A tyrosine sits on a strand of the bacterial large ribosomal subunit protein bL17, in a site that combines isoleucines with charged loops and helices. That protein is the target of this 89-residue helical minibinder.

Target sequence: MRHKKLSRRFSRTSSHRQAMMRNLAISLIEHEIIKTTVEKGKELRRFLEPLITKSKNDTLHSRRTVLSKLNSNSAVSKLFGDIGPRFSETNGGYLRVIKAGFREGDKADICYIELTNRPDPEQLDSSDSEVVAEESN

Starting binder: HHYTPAERREIRRLKREIRRLMREALRRTEAERGRDPELARQFRYILQGLIRAFKRVMAAGNSIESLKELVDMLRSFLAYQRRQEAAQQ

A model of the two together, with the target as the first chain:
Amino acid sequence: MRHKKLSRRFSRTSSHRQAMMRNLAISLIEHEIIKTTVEKGKELRRFLEPLITKSKNDTLHSRRTVLSKLNSNSAVSKLFGDIGPRFSETNGGYLRVIKAGFREGDKADICYIELTNRPDPEQLDSSDSEVVAEESN
Amino acid sequence: HHYTPAERREIRRLKREIRRLMREALRRTEAERGRDPELARQFRYILQGLIRAFKRVMAAGNSIESLKELVDMLRSFLAYQRRQEAAQQ
Repeated sequence: MRHKKLSRRFSRTSSHRQAMMRNLAISLIEHEIIKTTVEKGKELRRFLEPLITKSKNDTLHSRRTVLSKLNSNSAVSKLFGDIGPRFSETNGGYLRVIKAGFREGDKADICYIELTNRPDPEQLDSSDSEVVAEESN
Repeated sequence: HHYTPAERREIRRLKREIRRLMREALRRTEAERGRDPELARQFRYILQGLIRAFKRVMAAGNSIESLKELVDMLRSFLAYQRRQEAAQQ
């Protein structure tokens, strides 16, 4: 009975980790930037970059493979239809991990993870500046 | 796609807060350019990413859950900026 409980606990912990990683990946695909801990961010990069590589070759087999990992039709659709093509000229290095201090309280190291498919801005472009500008209510 | 009046008020409140936080983050980013240009460059990457995420959430219909996530990300970013500023003074 103890072995059964230990196996169930160990398996549930692994299943929770896998589900967390899928959810982080889905959120990153949707928003193209997320905040997480540095350790989760590095793990997410290892999980998601191979899927971005597969998304550059849009075939039924590639879509099925990525769907089995993400378990989200909307994430797969955006990955293959939008994100993958943006990286057609790049091999690897699709995600940037930006260390950003630590979380209050438990001192966990925090990072932002984003897609790298844009040049380093010297300043905000006009469309981004307009979003920041106050809109009177 | 239909929001209740209460939900529309919450969306407006969240978007106003997001813009306020972004303006403060932009001000601190530009101030950092004179102190540490490489750190200011890192700040610009994060801020631009968050602005573009906000544009995506708005284009997708203003999900309250996504707007709240953006508020959390911006507040964390501002806290990071303030800690860097304090370490320089």

Every structure here is predicted, and every binding outcome is computed from those structures rather than measured. Replacements are always in the binder, and the contact partners named belong to the target. Each trial starts from the incumbent, the best design so far.

## Trial 1: Met73→Phe

Met73, on binder helix 3, rests against target Ile34 and Lys35, with a backbone hydrogen bond to Tyr112. Once Phe is introduced, the predicted interaction weakens sharply. The variant cannot be placed reliably, perhaps because a rigid ring does not fit where a flexible chain does.

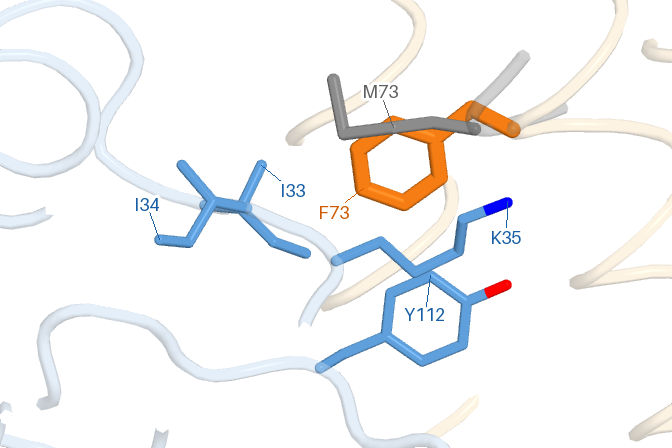
Met73→Phe near target Ile33, Ile34, Lys35 and Tyr112, with the old side chain gray, the new one orange and target residues blue. Dashes in these pictures mark polar contacts in a single prediction; the discussion ignores those that don't recur across predictions.

## Trial 2: Arg52→Tyr

Arg52, on helix 2, forms salt bridges with target Asp125 and Asp128, close to the like-charged Arg118. The Tyr variant is predicted to bind less tightly than the incumbent. Tyr touches Glu32 and Arg118 and hydrogen-bonds to Arg86, which apparently cannot repay the lost charge pairing.

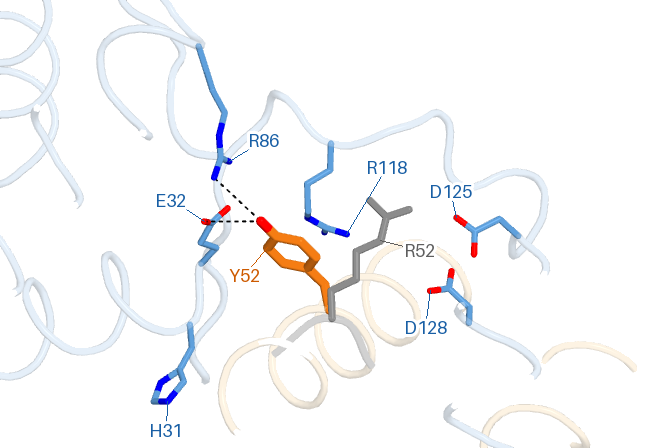
Arg52→Tyr with target Glu32, Arg86, Arg118, Asp125 and Asp128.

## Trial 3: Ile46→Glu

Ile46, on helix 2, nestles against target Ile98 and Tyr112. If Glu is tested, it should come out far behind the incumbent. No dependable pose emerges; burying a carboxylate against this hydrophobic patch is probably too costly.

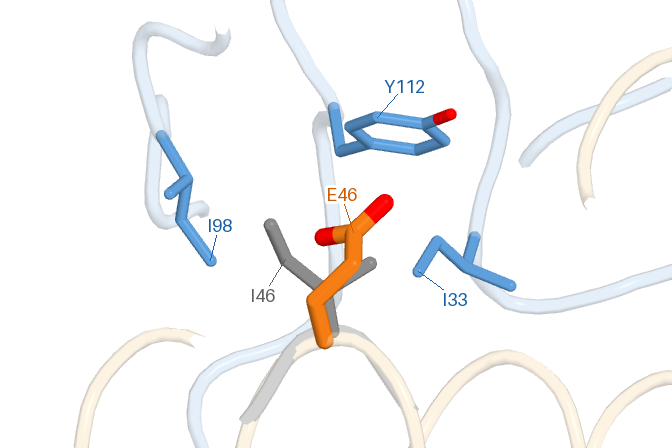
Ile46→Glu laid onto the incumbent's pose, beside target Ile33, Ile98 and Tyr112.

## Trial 4: Gly49→Met and Arg56→Lys

On helix 2, Gly49 grazes target Ile33, Glu114 and Arg118, while Arg56 pairs with Glu32 and hydrogen-bonds to the His31 backbone. With both replacements, modelled binding weakens greatly. There is no trustworthy complex to inspect. Crowding at position 49 is plausible, but the two effects cannot be separated.

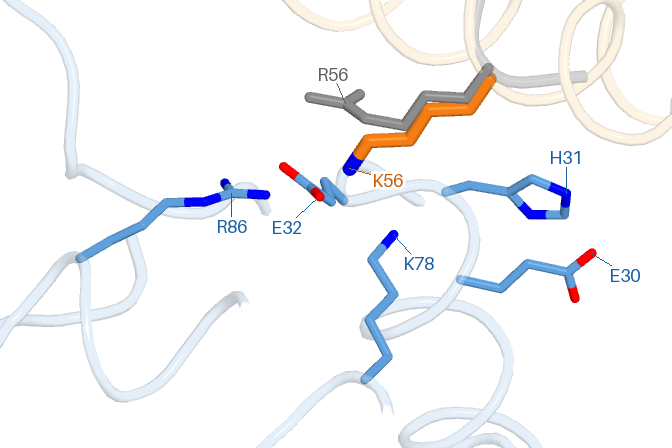
Arg56→Lys laid onto the incumbent's pose, near target His31 and Glu32.

## Trial 5: Phe77→Val

Phe77, on helix 3, hydrogen-bonds through its backbone to target Tyr112. The Val variant is expected to bind less tightly. Val keeps that bond and leans on Tyr112, so local contacts do not explain the decline, though binder Arg33 and Arg41 lose contacts elsewhere.

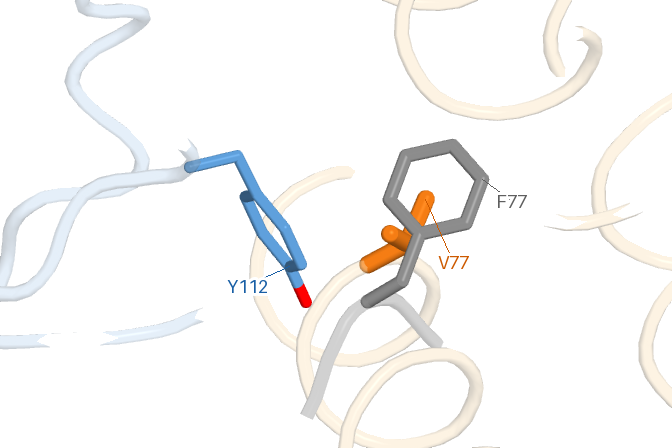
Phe77→Val beside target Tyr112.

## Trial 6: Arg56→Tyr and Arg83→Val

Arg56 holds target His31 and Glu32; Arg83, on helix 3, hydrogen-bonds to the Phe102 backbone and pairs with Glu104. This double replacement is predicted to finish far behind the incumbent. Tyr hydrogen-bonds to Glu32 without a salt bridge, Val finds no lasting partner, and binder Arg52 loses its salt bridges. The combined loss of charge pairing may be responsible.

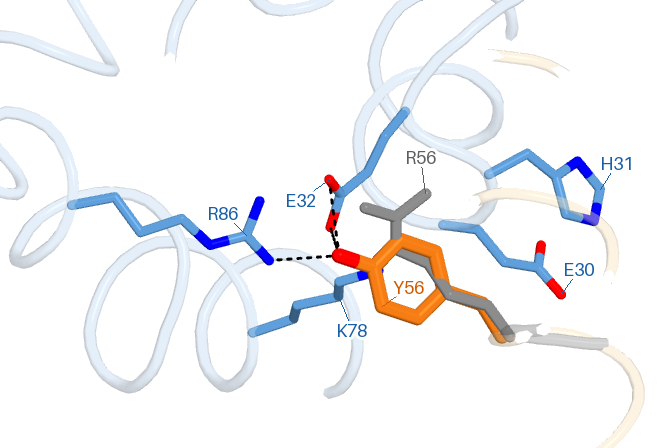
Arg56→Tyr near target His31 and Glu32.

## Trial 7: Arg23→Lys, Arg41→Gln and Asp72→Ser

Arg23, on helix 1, touches target Val132. Arg41 (helix 2) and Asp72 (helix 3) form salt bridges with Asp120 and Lys35, respectively. Once all three change, the computed interaction weakens. Lys still reaches Val132, but Gln and Ser only brush their partners, suggesting that the missing salt bridges matter.

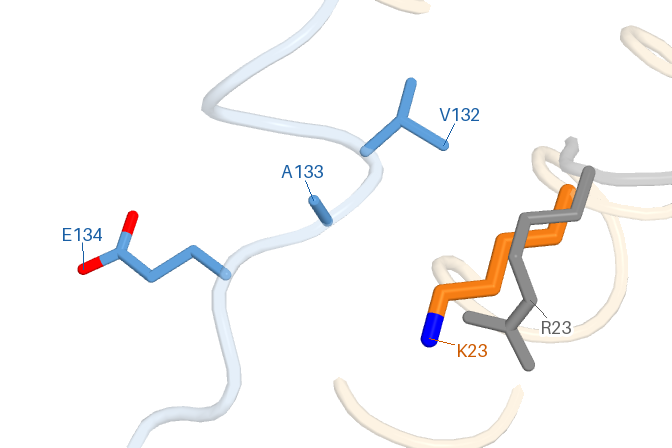
Arg23→Lys beside target Val132, Ala133 and Glu134.

## Trial 8: Arg44→Asn and Arg56→His

Arg44, on helix 2, hydrogen-bonds to the target backbone at Pro121 and Glu122, while Arg56 engages His31 and Glu32. This variant is predicted to bind less tightly than the incumbent. Asn preserves those backbone bonds; His hydrogen-bonds to Glu32 but gives up the salt bridge and the His31 bond, a possible source of the decline.

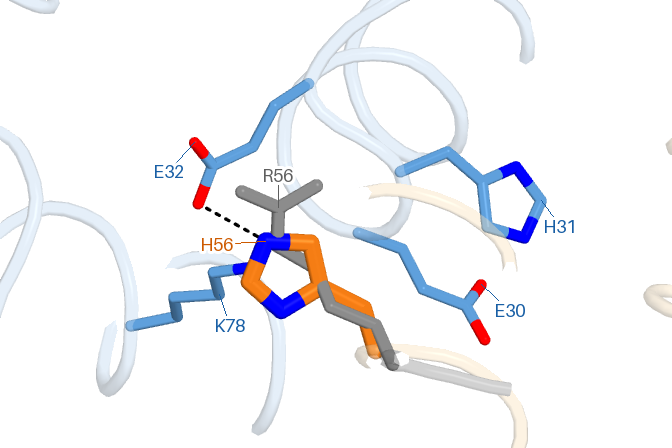
Arg56→His with target Glu30, His31, Glu32 and Lys78.

## Trial 9: Gly49→Ala

Gly49 lies just within reach of target Ile33, Glu114 and Arg118. Tested alone, Ala is expected to fall far behind the incumbent. Its methyl meets Ile33, and binder Arg41 loses its salt bridge to Asp120. Helix 2 probably sits too close here to accept a side chain comfortably, which also fits the Met variant.

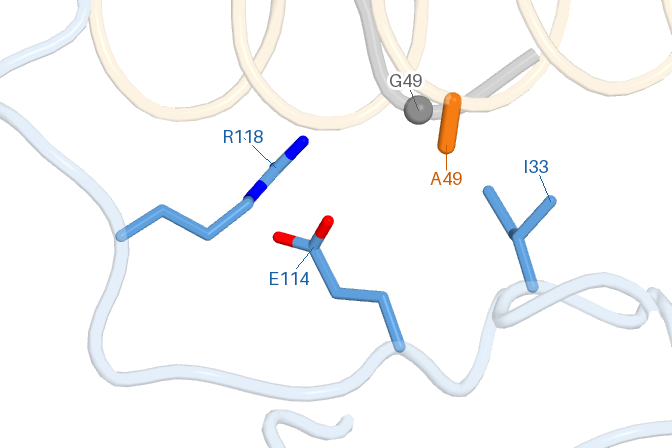
Gly49→Ala among target Ile33, Glu114 and Arg118.

## Trial 10: Arg52→Val

Arg52 reaches the target's acidic Asp125 and Asp128. Once Val takes its place, predicted binding weakens drastically, with no convincing docked arrangement. Together with the Tyr result, this suggests a need for both length and positive charge.

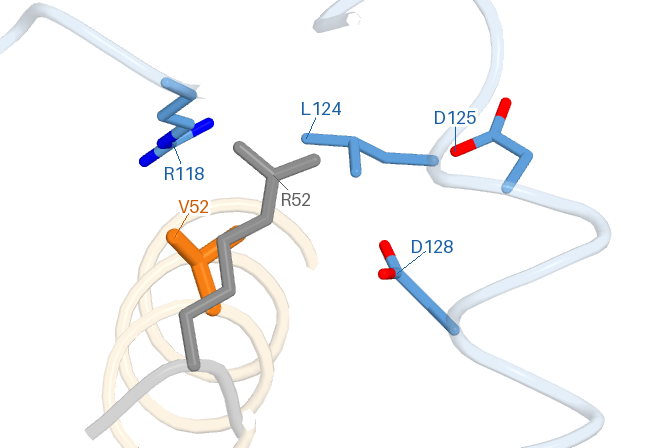
Arg52→Val near target Arg118, Leu124, Asp125 and Asp128.

## Trial 11: Gln42→Arg and Arg44→Leu

On helix 2, Gln42 touches target Ile98, and Arg44 bonds to the loop backbone at Pro121 and Glu122. This variant is predicted to bind more tightly and becomes the incumbent. Arg42 retains Ile98, while Leu44 lies along Pro121 through Leu124. Binder Tyr45 gains hydrogen bonds to Arg96 and Glu114, although Arg41 releases Asp120. Nonpolar packing may suit this loop, but neither replacement can claim the gain alone.

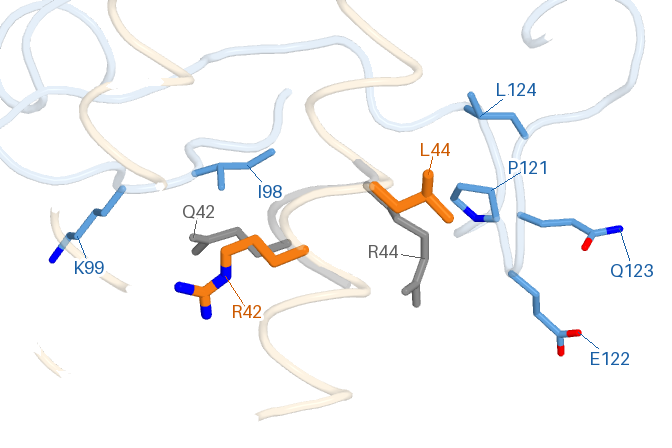
Arg44→Leu and Gln42→Arg with target Ile98 and Pro121 through Leu124.

## Trial 12: Tyr80→Trp

Tyr80, on helix 3, sits against target Ala100. If Trp is tested, the prediction is that it comes out ahead, so it is carried forward. Trp covers both Ala100 and Gly101, whose small size likely lets a broad ring settle onto the strand.

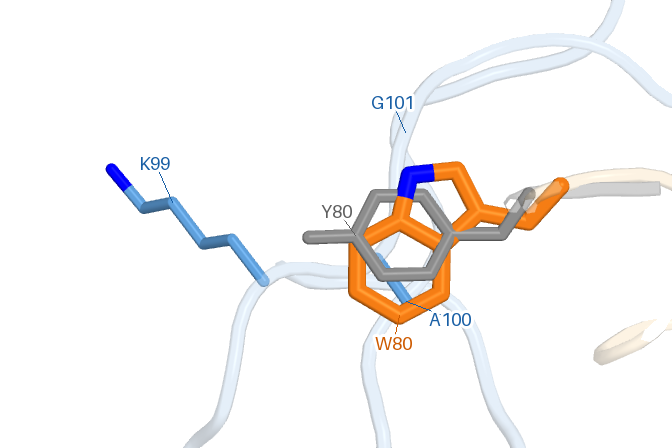
Tyr80→Trp beside target Lys99, Ala100 and Gly101.

## Trial 13: Leu44→Met, Tyr45→Trp and Arg83→Gln

Leu44 lines target Pro121 through Leu124. Tyr45 hydrogen-bonds to Arg96, Glu114 and Arg118 amid broad packing, and Arg83 now only skims Ala100 and Phe102. Once all three are replaced, the modelled interaction strengthens, giving a new incumbent. Met touches Leu124, Trp keeps Glu114 and Arg118, and Gln rests on Phe102 and bonds to its backbone. That restored contact may help, though the individual contributions are unresolved.

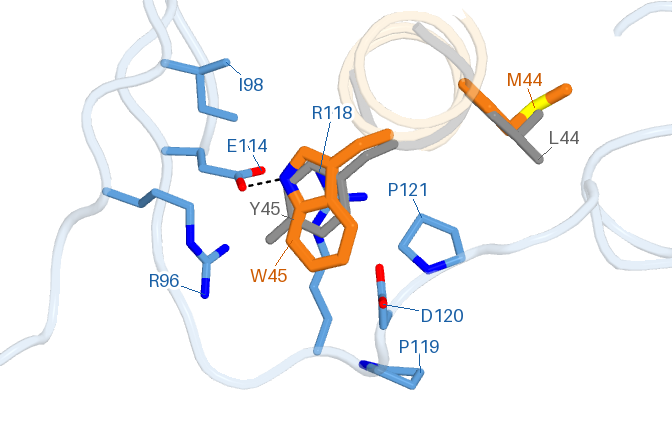
Tyr45→Trp and Leu44→Met near target Arg96, Glu114, Arg118 and Pro121.

## Trial 14: Arg56→Lys and Glu69→Asp

Arg56 still holds target His31 and Glu32, while Glu69, on helix 3, hydrogen-bonds to Ser27 and His31. The variant is computed to bind much less tightly than the incumbent. Lys keeps the Glu32 salt bridge and Asp touches His31, but the hydrogen bonds disappear. Charge alone seems insufficient without suitable reach and geometry.

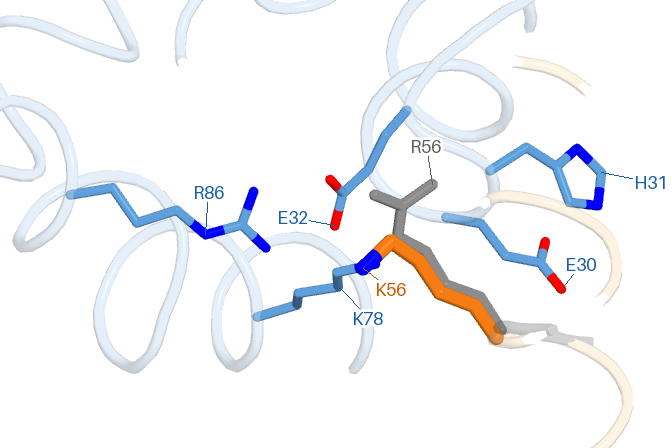
Arg56→Lys with target His31, Glu32 and Lys78.

## Trial 15: Leu50→Glu and Met73→Tyr

Leu50, on helix 2, contacts target Ile33 and Tyr112, and Met73 lies over Ile34 and Lys35. If tested, this pair should trail the incumbent by a wide margin. Its placement is uncertain; a buried charge, an oversized ring or both could be the cause.

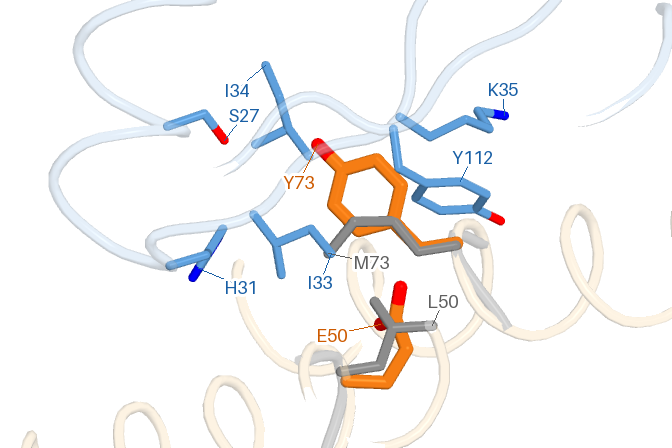
Met73→Tyr and Leu50→Glu laid onto the incumbent's pose, near target Ile33, Ile34, Lys35 and Tyr112.

## Trial 16: Val57→Tyr and Gln83→His

Val57, on helix 2, hardly reaches target His31, whereas Gln83 bonds to the Phe102 backbone. With both replaced, the predicted interaction weakens greatly. Tyr gains a hydrogen bond to His31, but His83 has no stable contact and binder Trp45 loses Glu114. Those losses may outweigh the new bond.

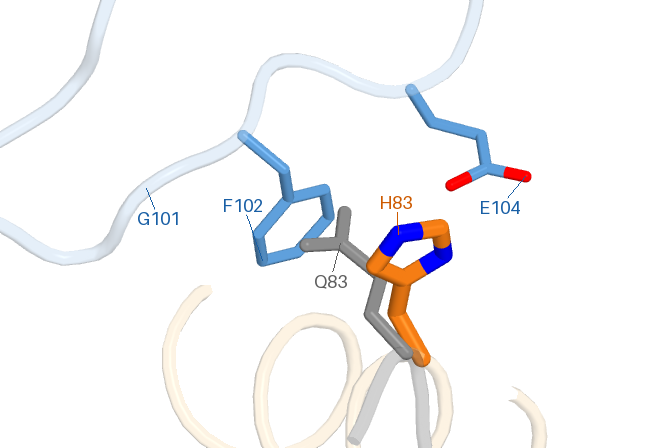
Gln83→His near target Gly101, Phe102 and Glu104.

## What the target wants

The best design comes from trial 13: HHYTPAERREIRRLKREIRRLMREALRRTEAERGRDPELARRFMWILQGLIRAFKRVMAAGNSIESLKELVDMLRSFLAWQRQQEAAQQ

It carries Gln42→Arg, Arg44→Met, Tyr45→Trp, Tyr80→Trp and Arg83→Gln, and is predicted to bind far better than the starting design.

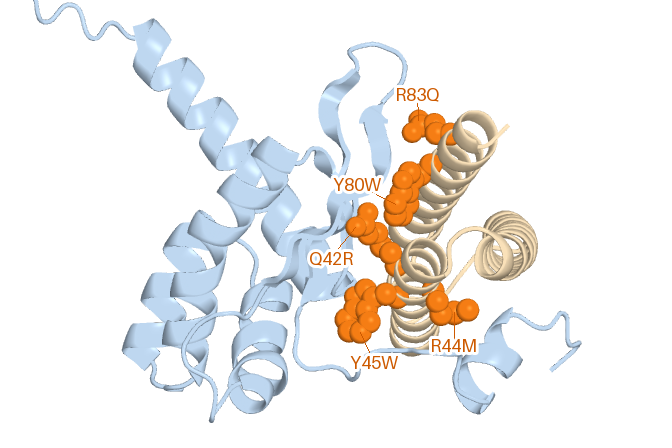
The final complex, with the target pale blue, the binder pale orange and side chains that differ from the start as orange spheres.

The predictions favor a nonpolar center, with binder Ile46, Leu50, Met73 and Phe77 covering the target's strand isoleucines and Tyr112, and glycine at position 49. They also favor a broad ring at binder position 80, where Trp is the only improvement isolated by a single replacement. Arg42, Met44, Trp45 and Gln83 are supported only in combination.

Around that center, the models prefer long polar side chains: binder Arg52 facing target Asp128, Arg56 facing His31 and Glu32, Glu69 facing Ser27 and His31, and Gln83 reaching Phe102. They argue against acids in the hydrophobic center, aromatic rings at 73, added bulk at 49, and shortening or neutralizing the residues that supply the surrounding salt bridges and hydrogen bonds, especially at 52 and 56.